# Nanobody edits against a tetracycline repressor-like C-terminal domain

The target was a Cytophagales protein containing a tetracycline repressor-like C-terminal domain, and the sequence used may cover only one domain. Its site consisted of helical surfaces and adjoining loops, with exposed hydrophobic side chains flanked by charged ones.

Target sequence: MRALIKEQPTAGSKLRAVVRFFETYVDSPIIQGGCPILNVAIEADDSNPALREEAAKTLHMIQSSLMHILERGIQMGQLKEGIDTEFYATLIIASLEGGIMMSKVRNSNDDMKKVIRHLEMVISSLER

The binder was a 112-residue nanobody (VHH), numbered sequentially along the chain rather than by an antibody scheme.

Starting binder: EVQLVESGGGLVQAGGSLRLSCVASGINLGFHFTAWYRQPPGNERDWVATIFAGGTKYADSVKGRFTVSRDNAKNTLYLQMNSLEPEDTATYYCWDLLEDIWGQGTLVTVSS

Predicted structure:
Amino acid sequence: MRALIKEQPTAGSKLRAVVRFFETYVDSPIIQGGCPILNVAIEADDSNPALREEAAKTLHMIQSSLMHILERGIQMGQLKEGIDTEFYATLIIASLEGGIMMSKVRNSNDDMKKVIRHLEMVISSLER
Amino acid sequence: EVQLVESGGGLVQAGGSLRLSCVASGINLGFHFTAWYRQPPGNERDWVATIFAGGTKYADSVKGRFTVSRDNAKNTLYLQMNSLEPEDTATYYCWDLLEDIWGQGTLVTVSS
Repeated sequence: MRALIKEQPTAGSKLRAVVRFFETYVDSPIIQGGCPILNVAIEADDSNPALREEAAKTLHMIQSSLMHILERGIQMGQLKEGIDTEFYATLIIASLEGGIMMSKVRNSNDDMKKVIRHLEMVISSLER
Repeated sequence: EVQLVESGGGLVQAGGSLRLSCVASGINLGFHFTAWYRQPPGNERDWVATIFAGGTKYADSVKGRFTVSRDNAKNTLYLQMNSLEPEDTATYYCWDLLEDIWGQGTLVTVSS
């Protein structure tokens, strides 16, 4: 058998891949909405319920994916026991969305890099 | 059972184009963190492109030539490869981060 090329991914490495995806947000072309949560959340209001509903579905999917990574990490002994997975999924999403907003306003990745550095410290604190 | 199945590989002349498909079953890709990797003959698997939450990222070697996209109605990830070069010769794999699952690969050969 040829050696598996991918590394054995851990919950920590998956979470880091997710947050690092946004490191160069300003430099990346936004493909069909870019960050669908932030763009839609700013534009969504009571006068556009279909748009708000799509944003809520997207938020739910992203939150569930992060919680799944965390839950699997706990089950596999990679992350500490007793982690509130919804809390940290919410923290990660909110932090990344804040970094996206600041990146768009300043046309710079500097703020997002700080957000990602902090999130990586949080991820490290969750690892067993 | 969750599966990813790549297709669309083949032999193509340098400068040509191919479109690869990765069909998922047993999961809905939705906005999953999904990526294309490639393994050149005799080499390790290299990252090519990622799609996540409506955003995309590309390896420097393929920027401007390759485009990753997703059709959620067909539960399919695509890689459009243009301006192919012999260095693009590889087995191409799709990967889903959440399920940590790979497809079996599709071979692309670019002749000079």

All structures and binding changes described here were computed, and none was measured. Each round edited the running best and was compared with it.

## CDR3 and its neighbours

Round 1 put glutamate in place of binder Trp95, which only grazed target Lys6. The variant was predicted to bind less tightly than the running best, and was dropped. It had no reliable pose. So slight a contact hardly explained the loss, though the tryptophan may have supported the nanobody's own structure.

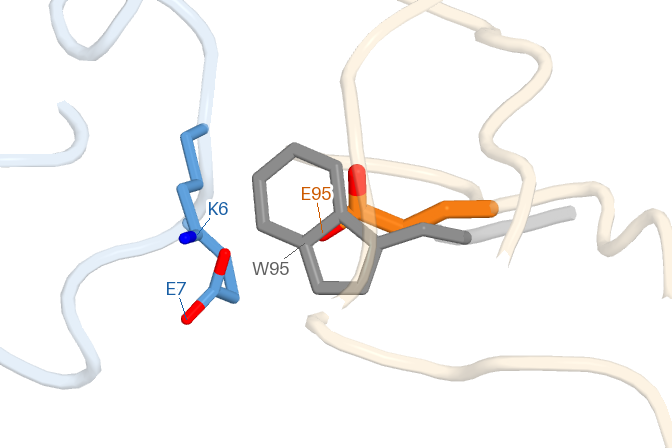
Glutamate in place of Trp95 near target Lys6 and Glu7, with the old side chain gray, the new one orange and target residues blue. Here and below, any dashes link polar atoms that lie close in one sampled model; the text goes by what most predictions agree on, which may be fewer bonds.

Round 2 combined phenylalanine in place of binder Lys57, valine in place of Leu97 and asparagine in place of Asp100. Lys57 had lain against target Phe21 and hydrogen-bonded to its backbone, and Leu97 had met target Lys14 in the same ways. Asp100 had formed a salt bridge with target Lys6 and touched Pro9 and Lys14. The model said these edits greatly weakened the interface, and they were discarded. No dependable pose emerged. Losing polar anchors was a plausible cause, but no edit could be singled out.

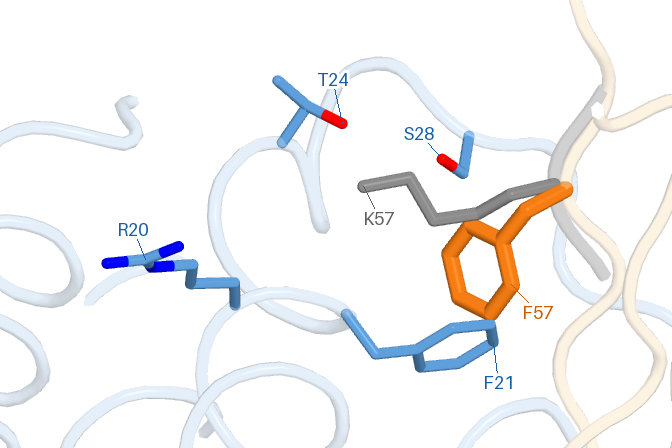
Phenylalanine in place of Lys57, overlaid on the earlier pose near target Arg20, Phe21, Thr24 and Ser28.

Round 3 put phenylalanine in place of binder Leu98, which rested against target Ser65, His68 and Ile69. The predicted interaction was strengthened, and this variant became the running best. The ring kept Ser65 and Ile69 but not His68. Binder Leu97 gained target Val18, while binder Asp100 left target Pro9 and formed a salt bridge with Lys14. The broader side chain probably filled this helical patch better and reseated the loop.

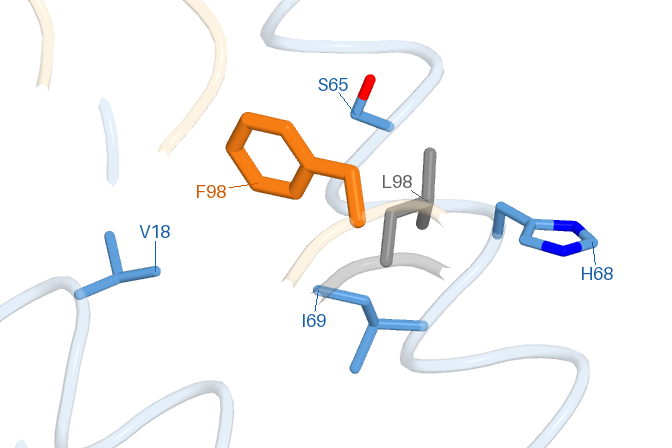
Phenylalanine in place of Leu98 beside target Val18, Ser65, His68 and Ile69.

## CDR1, CDR2 and the target's aromatic patch

Round 4 brought tyrosine in place of binder Phe31, valine in place of Ala53 and isoleucine in place of Gly55. On the target, Phe31 had touched Pro36, Thr58 and Met61, Ala53 had brushed Cys35 and Pro36, and Gly55 had skimmed Phe21 and Ile30. These CDR1 and CDR2 edits were predicted to strengthen binding, and all were carried forward. Tyr31 kept the same partners, Val53 reached target Phe22 and Ile62, and Ile55 covered target Phe21, Phe22 and Tyr25. Binder Gly54 and Thr56 also gained hydrogen bonds to the backbone of target Ile31 and Pro29, respectively. Added hydrophobic bulk likely settled CDR2 against the target, though the credit belonged to the set.

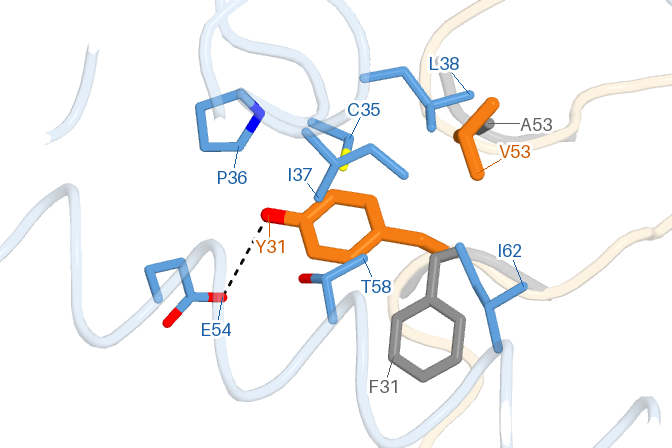
Tyrosine in place of Phe31 and valine in place of Ala53, near target Pro36, Glu54, Thr58 and Ile62.

Round 5 put tyrosine in place of binder Phe33, which contacted target Met1, Ala17, Val18 and Phe21. The variant was expected to bind about as tightly as the running best, and was not adopted. Tyrosine held only Ala17 and Phe21, while binder Tyr37 lost target Ile5 and binder Val53 lost target Ile62. Keeping an aromatic ring was apparently enough, with no net return from the hydroxyl.

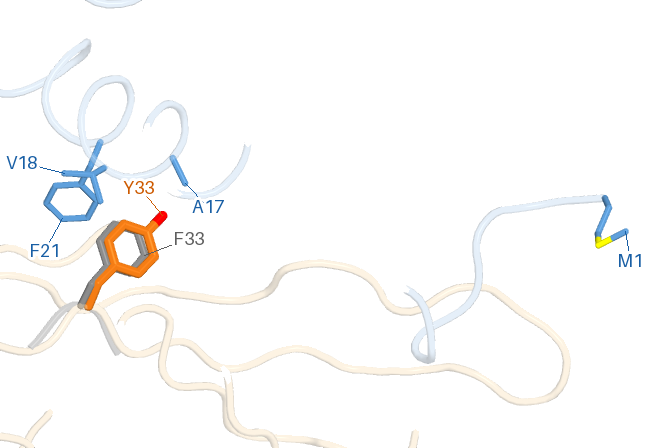
Tyrosine in place of Phe33 among target Met1, Ala17, Val18 and Phe21.

Round 6 tried leucine in place of binder Phe52, phenylalanine in place of Gly54 and alanine in place of Ile55. Phe52 had sat against target Val18, Phe21 and Phe22, Gly54 had bonded backbone to backbone with target Ile31, and Ile55 had covered target Phe21, Phe22 and Tyr25. According to the model, the interface weakened, so the running best stayed. Leu52 kept the same partners, but Phe54 touched target Pro36 without the backbone bond, and Ala55 retained only Phe21. Binder Val53 also lost target Phe22. Thinner coverage of the aromatic patch and the missing bond may both have contributed.

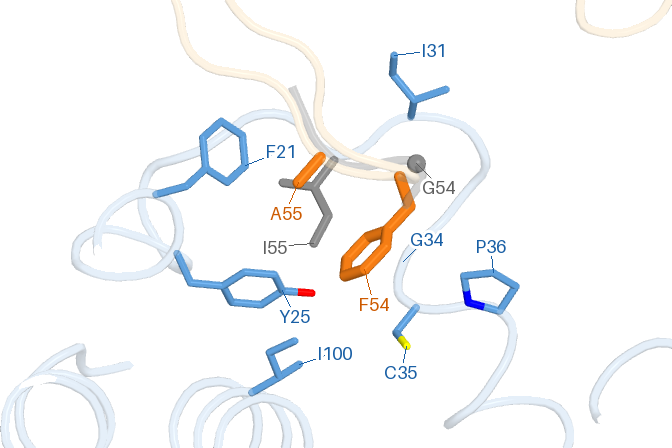
Alanine in place of Ile55 and phenylalanine in place of Gly54, near target Phe21, Tyr25, Ile31 and Pro36.

Round 7 placed arginine in place of binder Phe52, isoleucine in place of Gly54 and tyrosine in place of Phe98. The old residues had engaged, respectively, the target's Val18, Phe21 and Phe22, its Ile31 backbone, and its Ser65 and Ile69. In this variant the computed interaction was much weaker, and the edits were set aside. The binder could not be positioned with confidence. A charge among hydrophobic residues was one suspect and crowding at position 54 another, while the tyrosine's effect remained unknown.

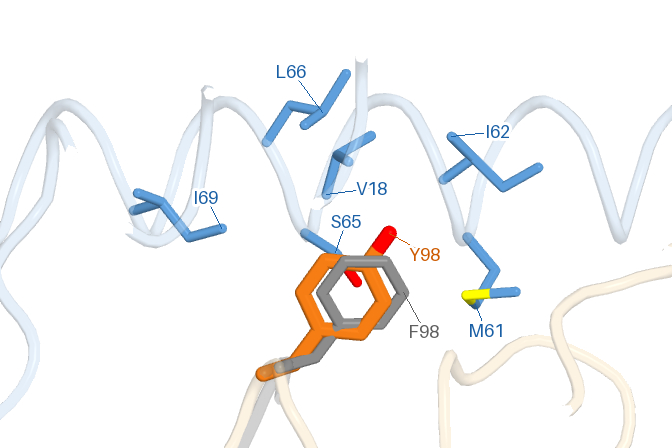
Tyrosine in place of Phe98, overlaid on the earlier pose near target Ile62, Ser65, Leu66 and Ile69.

Round 8 put arginine in place of binder Phe33, the ring against target Met1, Ala17, Val18 and Phe21. This CDR1 edit was predicted to weaken binding sharply and was not kept. The complex had no trustworthy pose. Since tyrosine had been tolerated, this nonpolar patch seemed to accept a hydroxyl on a ring but not a flexible, charged side chain.

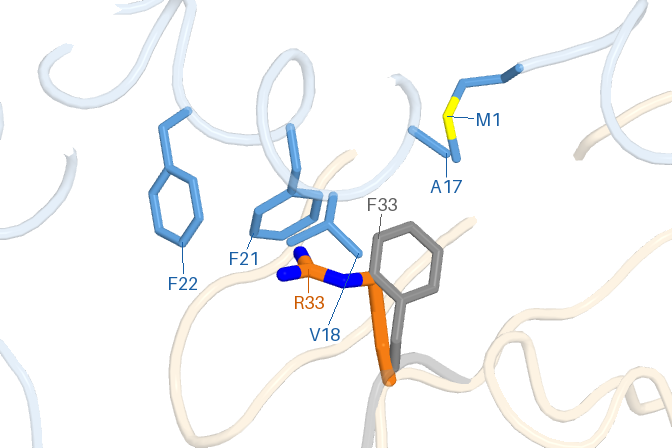
Arginine in place of Phe33, overlaid on the earlier pose near target Met1, Ala17, Val18 and Phe21.

Round 9 put proline in place of binder Val53, which leaned on target Phe22 and Ile62. The modelled complex was far less tightly bound than the running best, which stood. Proline merely brushed target Gly34 and Pro36, and binder Tyr31, Phe33 and Phe52 lost target Pro36, Ala17 and Val18, respectively. Proline restricts backbone geometry, so it may have distorted CDR2 as well as giving up valine's packing.

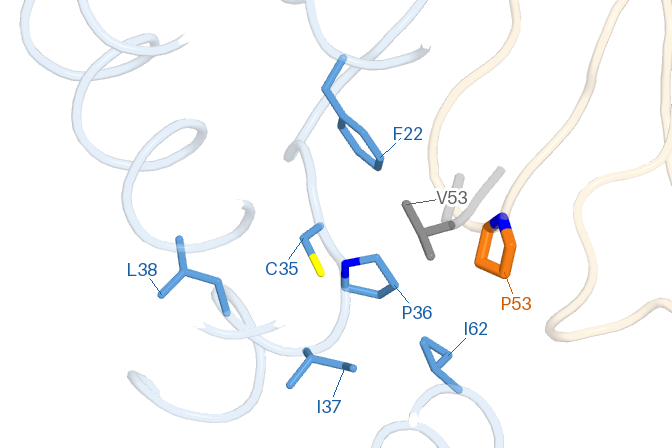
Proline in place of Val53 near target Phe22, Pro36 and Ile62.

## The loops around target Lys14, Val18 and Phe21

Round 10 combined valine in place of binder His32, valine in place of Gly54 and tryptophan in place of Leu97. His32 had scarcely reached target Met61, Gly54 had made its backbone bond to target Ile31, and Leu97 had nestled against target Lys14 and Val18. The model indicated a greatly weakened interface, and nothing was retained. The pose was too uncertain to interpret. Extra bulk at position 54 or 97 could have obstructed the fit, but the effects were inseparable.

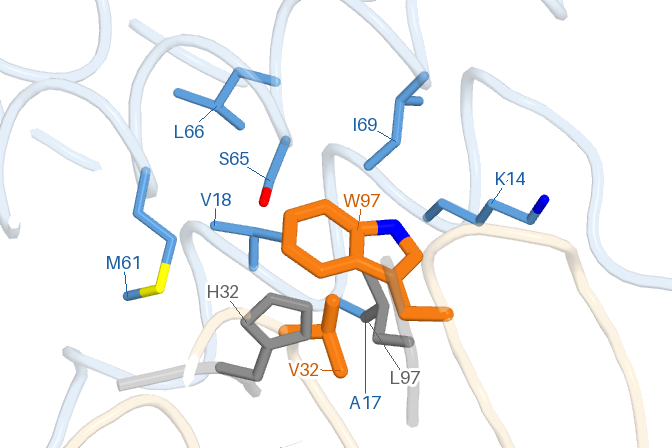
Tryptophan in place of Leu97 and valine in place of His32, near target Lys14, Val18, Met61 and Ile69.

Round 11 used methionine in place of binder Ile55, glutamine in place of Lys57 and glutamine in place of Phe98. Ile55 had covered target Phe21, Phe22 and Tyr25, and Phe98 had covered target Ser65 and Ile69. Lys57 had lain on target Phe21, hydrogen-bonding to its backbone and to Thr24. The predicted interaction was weakened, and the variant was passed over. Every edited position kept its partners, with new hydrogen bonds from Gln57 to target Ser28 and from Gln98 to target Ser65. However, binder Tyr31, Phe33 and Val53 lost target Pro36, Ala17 and Phe22, respectively. The added bonds apparently did not repay the poorer hydrophobic packing.

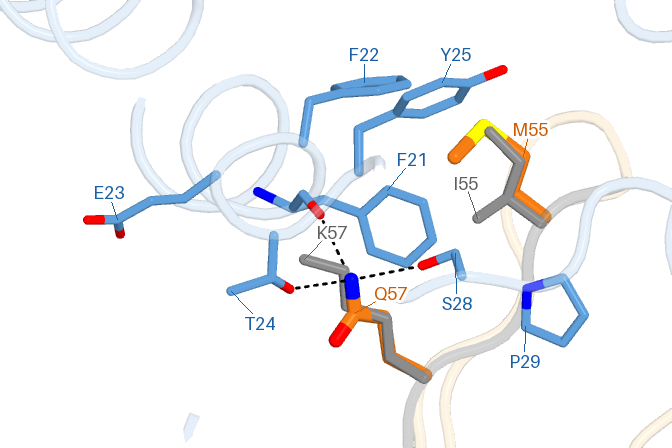
Methionine in place of Ile55 and glutamine in place of Lys57, beside target Phe21, Phe22, Thr24, Tyr25 and Ser28.

Round 12 put alanine in place of binder Leu97, which touched target Lys14 and Val18. This CDR3 edit was computed to weaken binding greatly and was dropped. Alanine made only glancing contact with target Lys14 and Ile69, and CDR2's hydrogen bonds to target Pro29 and Ile31 disappeared. Leucine's size and shape seemed to help seat the whole binder, consistent with the earlier multi-edit losses involving valine and tryptophan here.

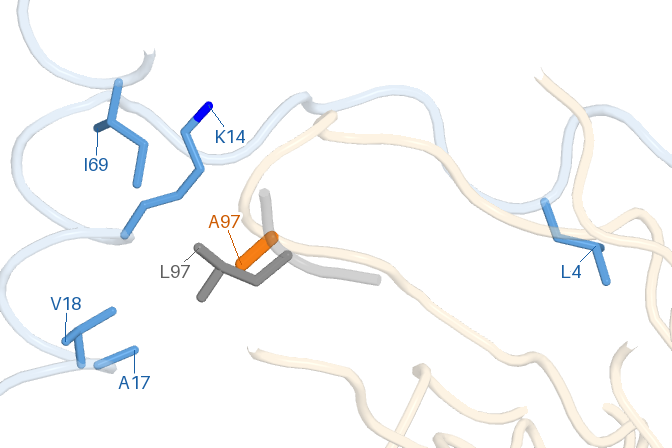
Alanine in place of Leu97 near target Lys14, Val18 and Ile69.

Round 13 put valine in place of binder Phe52, whose ring met target Val18, Phe21 and Phe22. The variant was predicted to bind far less tightly than the running best, and was rejected. No convincing pose was found. Valine was hydrophobic but probably too short to span a patch that phenylalanine, and leucine in round 6, could reach.

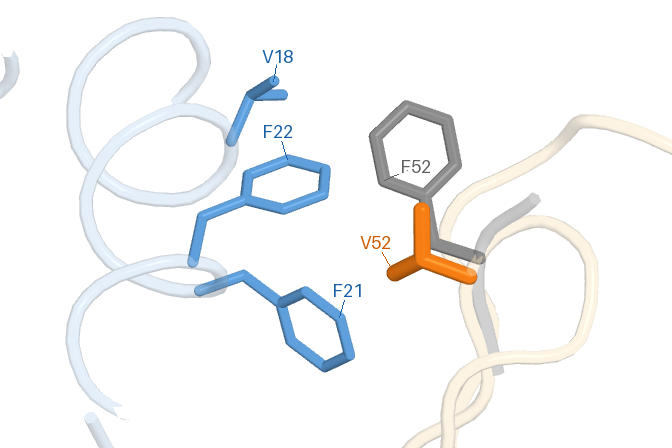
Valine in place of Phe52 beside target Val18, Phe21 and Phe22.

Round 14 combined valine in place of binder Phe52, phenylalanine in place of Gly54 and glutamate in place of Asp100. Phe52 and Gly54 had held the target's aromatic patch and Ile31 backbone, while Asp100 had touched target Pro9 and formed a salt bridge with Lys14. The model said the interface was severely weakened, leaving the running best unchanged. The pose was again unresolved. Valine alone had already caused a large loss, so little could be learned about the other edits.

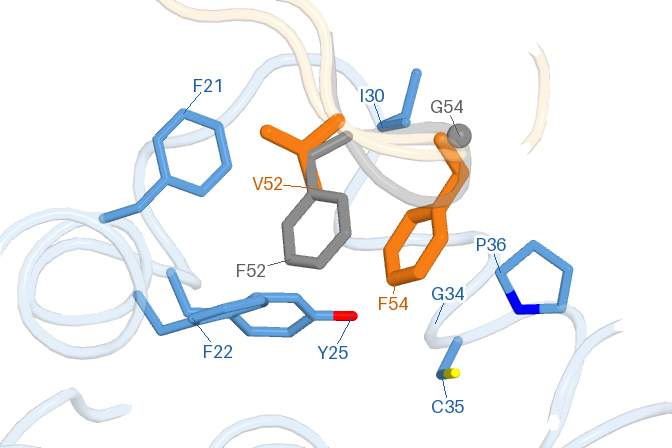
Phenylalanine in place of Gly54 and valine in place of Phe52, near target Phe21, Phe22, Tyr25 and Pro36.

Round 15 put valine in place of binder Asp100, the neighbour of target Pro9 and salt-bridge partner of Lys14. The modelled interaction became far weaker, and the edit was discarded. No reliable pose remained. A short acidic side chain probably suited this lysine-flanked edge, although the mixed variants with asparagine and glutamate could not separate charge from shape.

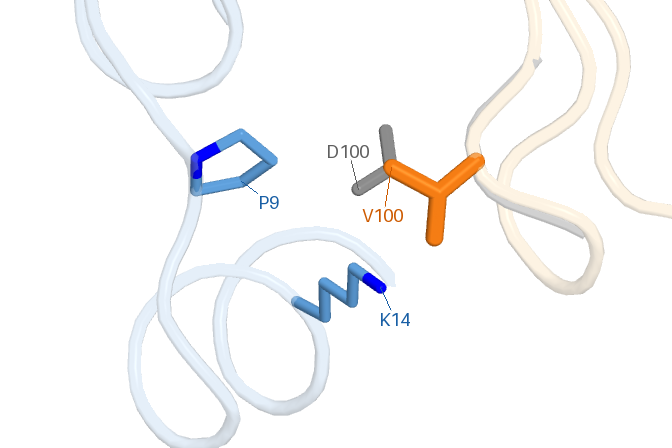
Valine in place of Asp100, overlaid on the earlier pose beside target Pro9 and Lys14.

## The rim near target Met61 and Pro29

Round 16 put isoleucine in place of binder Tyr31, which lay across target Pro36, Thr58 and Met61. This CDR1 edit left predicted binding about as it was, and tyrosine stayed. Isoleucine contacted target Met61 and Ile62, and binder Val53 picked up target Pro36. Binder Thr56, Leu97 and Asp100 lost packing with target Ile31, Val18 and Lys14, respectively. The position appeared to need no ring, provided it offered hydrophobic bulk.

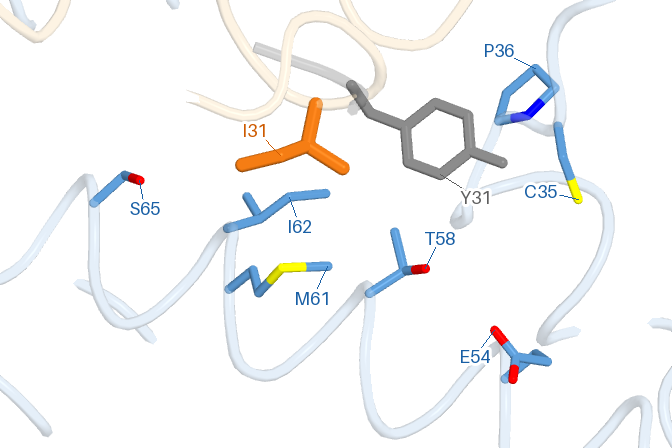
Isoleucine in place of Tyr31 near target Pro36, Thr58, Met61 and Ile62.

Round 17 put serine in place of binder His32, which only skimmed target Met61. The variant was predicted to bind more tightly and became the running best. Serine made no lasting target contact. Binder Tyr31 exchanged target Pro36 for target Lys57, binder Phe52 gained target Ile62, and binder Arg70 gained target Ile31. Binder Thr56 and Leu97 lost target Ile31 and Val18, respectively. The benefit was presumably indirect, with the smaller residue letting neighbouring side chains resettle.

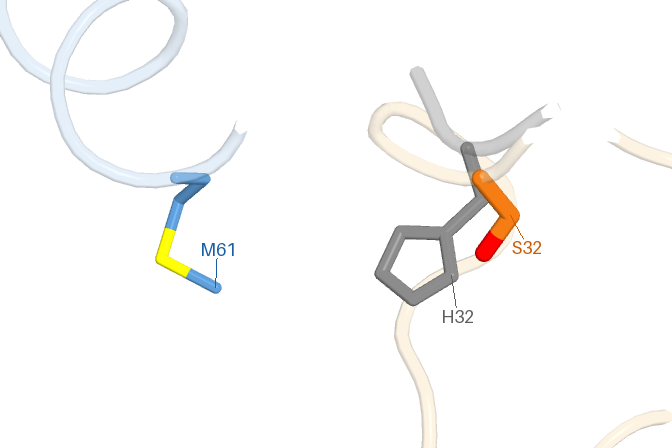
Serine in place of His32 near target Met61.

Round 18 put phenylalanine in place of binder Tyr58, which lightly touched target Pro29. The model said the interface remained about as strong, and tyrosine was retained. Phenylalanine made the same faint contact, suggesting that the hydroxyl contributed little.

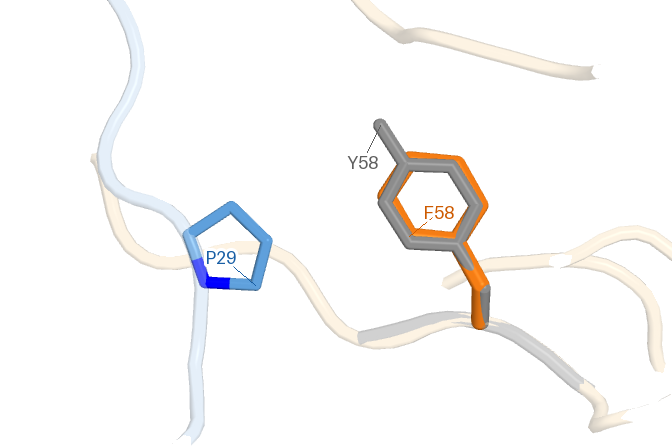
Phenylalanine in place of Tyr58 near target Pro29.

## What the target wants

The overall best was the round 17 design, carrying Tyr31, Ser32, Val53, Ile55 and Phe98. It was predicted to bind far better than the start, with a confidently modelled interface.

Final binder: EVQLVESGGGLVQAGGSLRLSCVASGINLGYSFTAWYRQPPGNERDWVATIFVGITKYADSVKGRFTVSRDNAKNTLYLQMNSLEPEDTATYYCWDLFEDIWGQGTLVTVSS

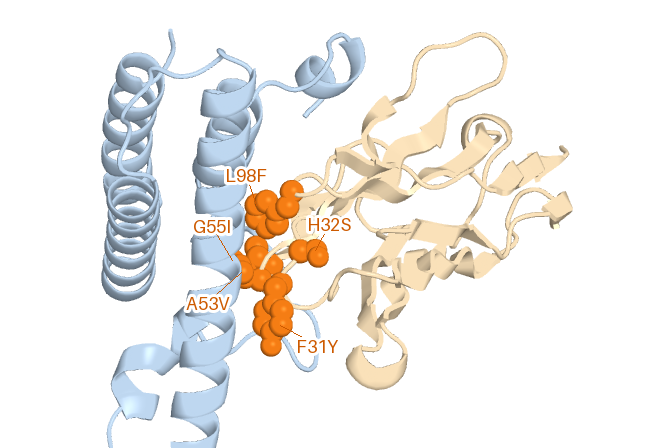
The final complex, with the target pale blue, the binder pale orange and side chains that differ from the start shown as orange spheres.

The predictions favored broad hydrophobic coverage of target Val18, Phe21, Phe22, Tyr25 and Ile62. On the binder, that meant an aromatic ring at 33, phenylalanine at 52, and branched side chains at 53 and 55, the last two gained as part of a set. CDR3 did best with leucine at 97, phenylalanine at 98 against target Ser65 and Ile69, and aspartate at 100 beside target Lys14, although that salt bridge was absent from the final model.

Binder Gly54, Thr56 and Lys57 supplied hydrogen bonds to the target backbone. Every variant replacing Gly54 fared worse, though each also carried other edits. At the rim, a small serine was favored at binder position 32, while 31 accepted tyrosine or isoleucine and 58 accepted tyrosine or phenylalanine.

The predictions argued against arginine at binder position 33, glutamate at 95, proline at 53, short side chains at 52 or 97, and valine at 100. They also gave no support for trading hydrophobic fit for extra side-chain hydrogen bonds.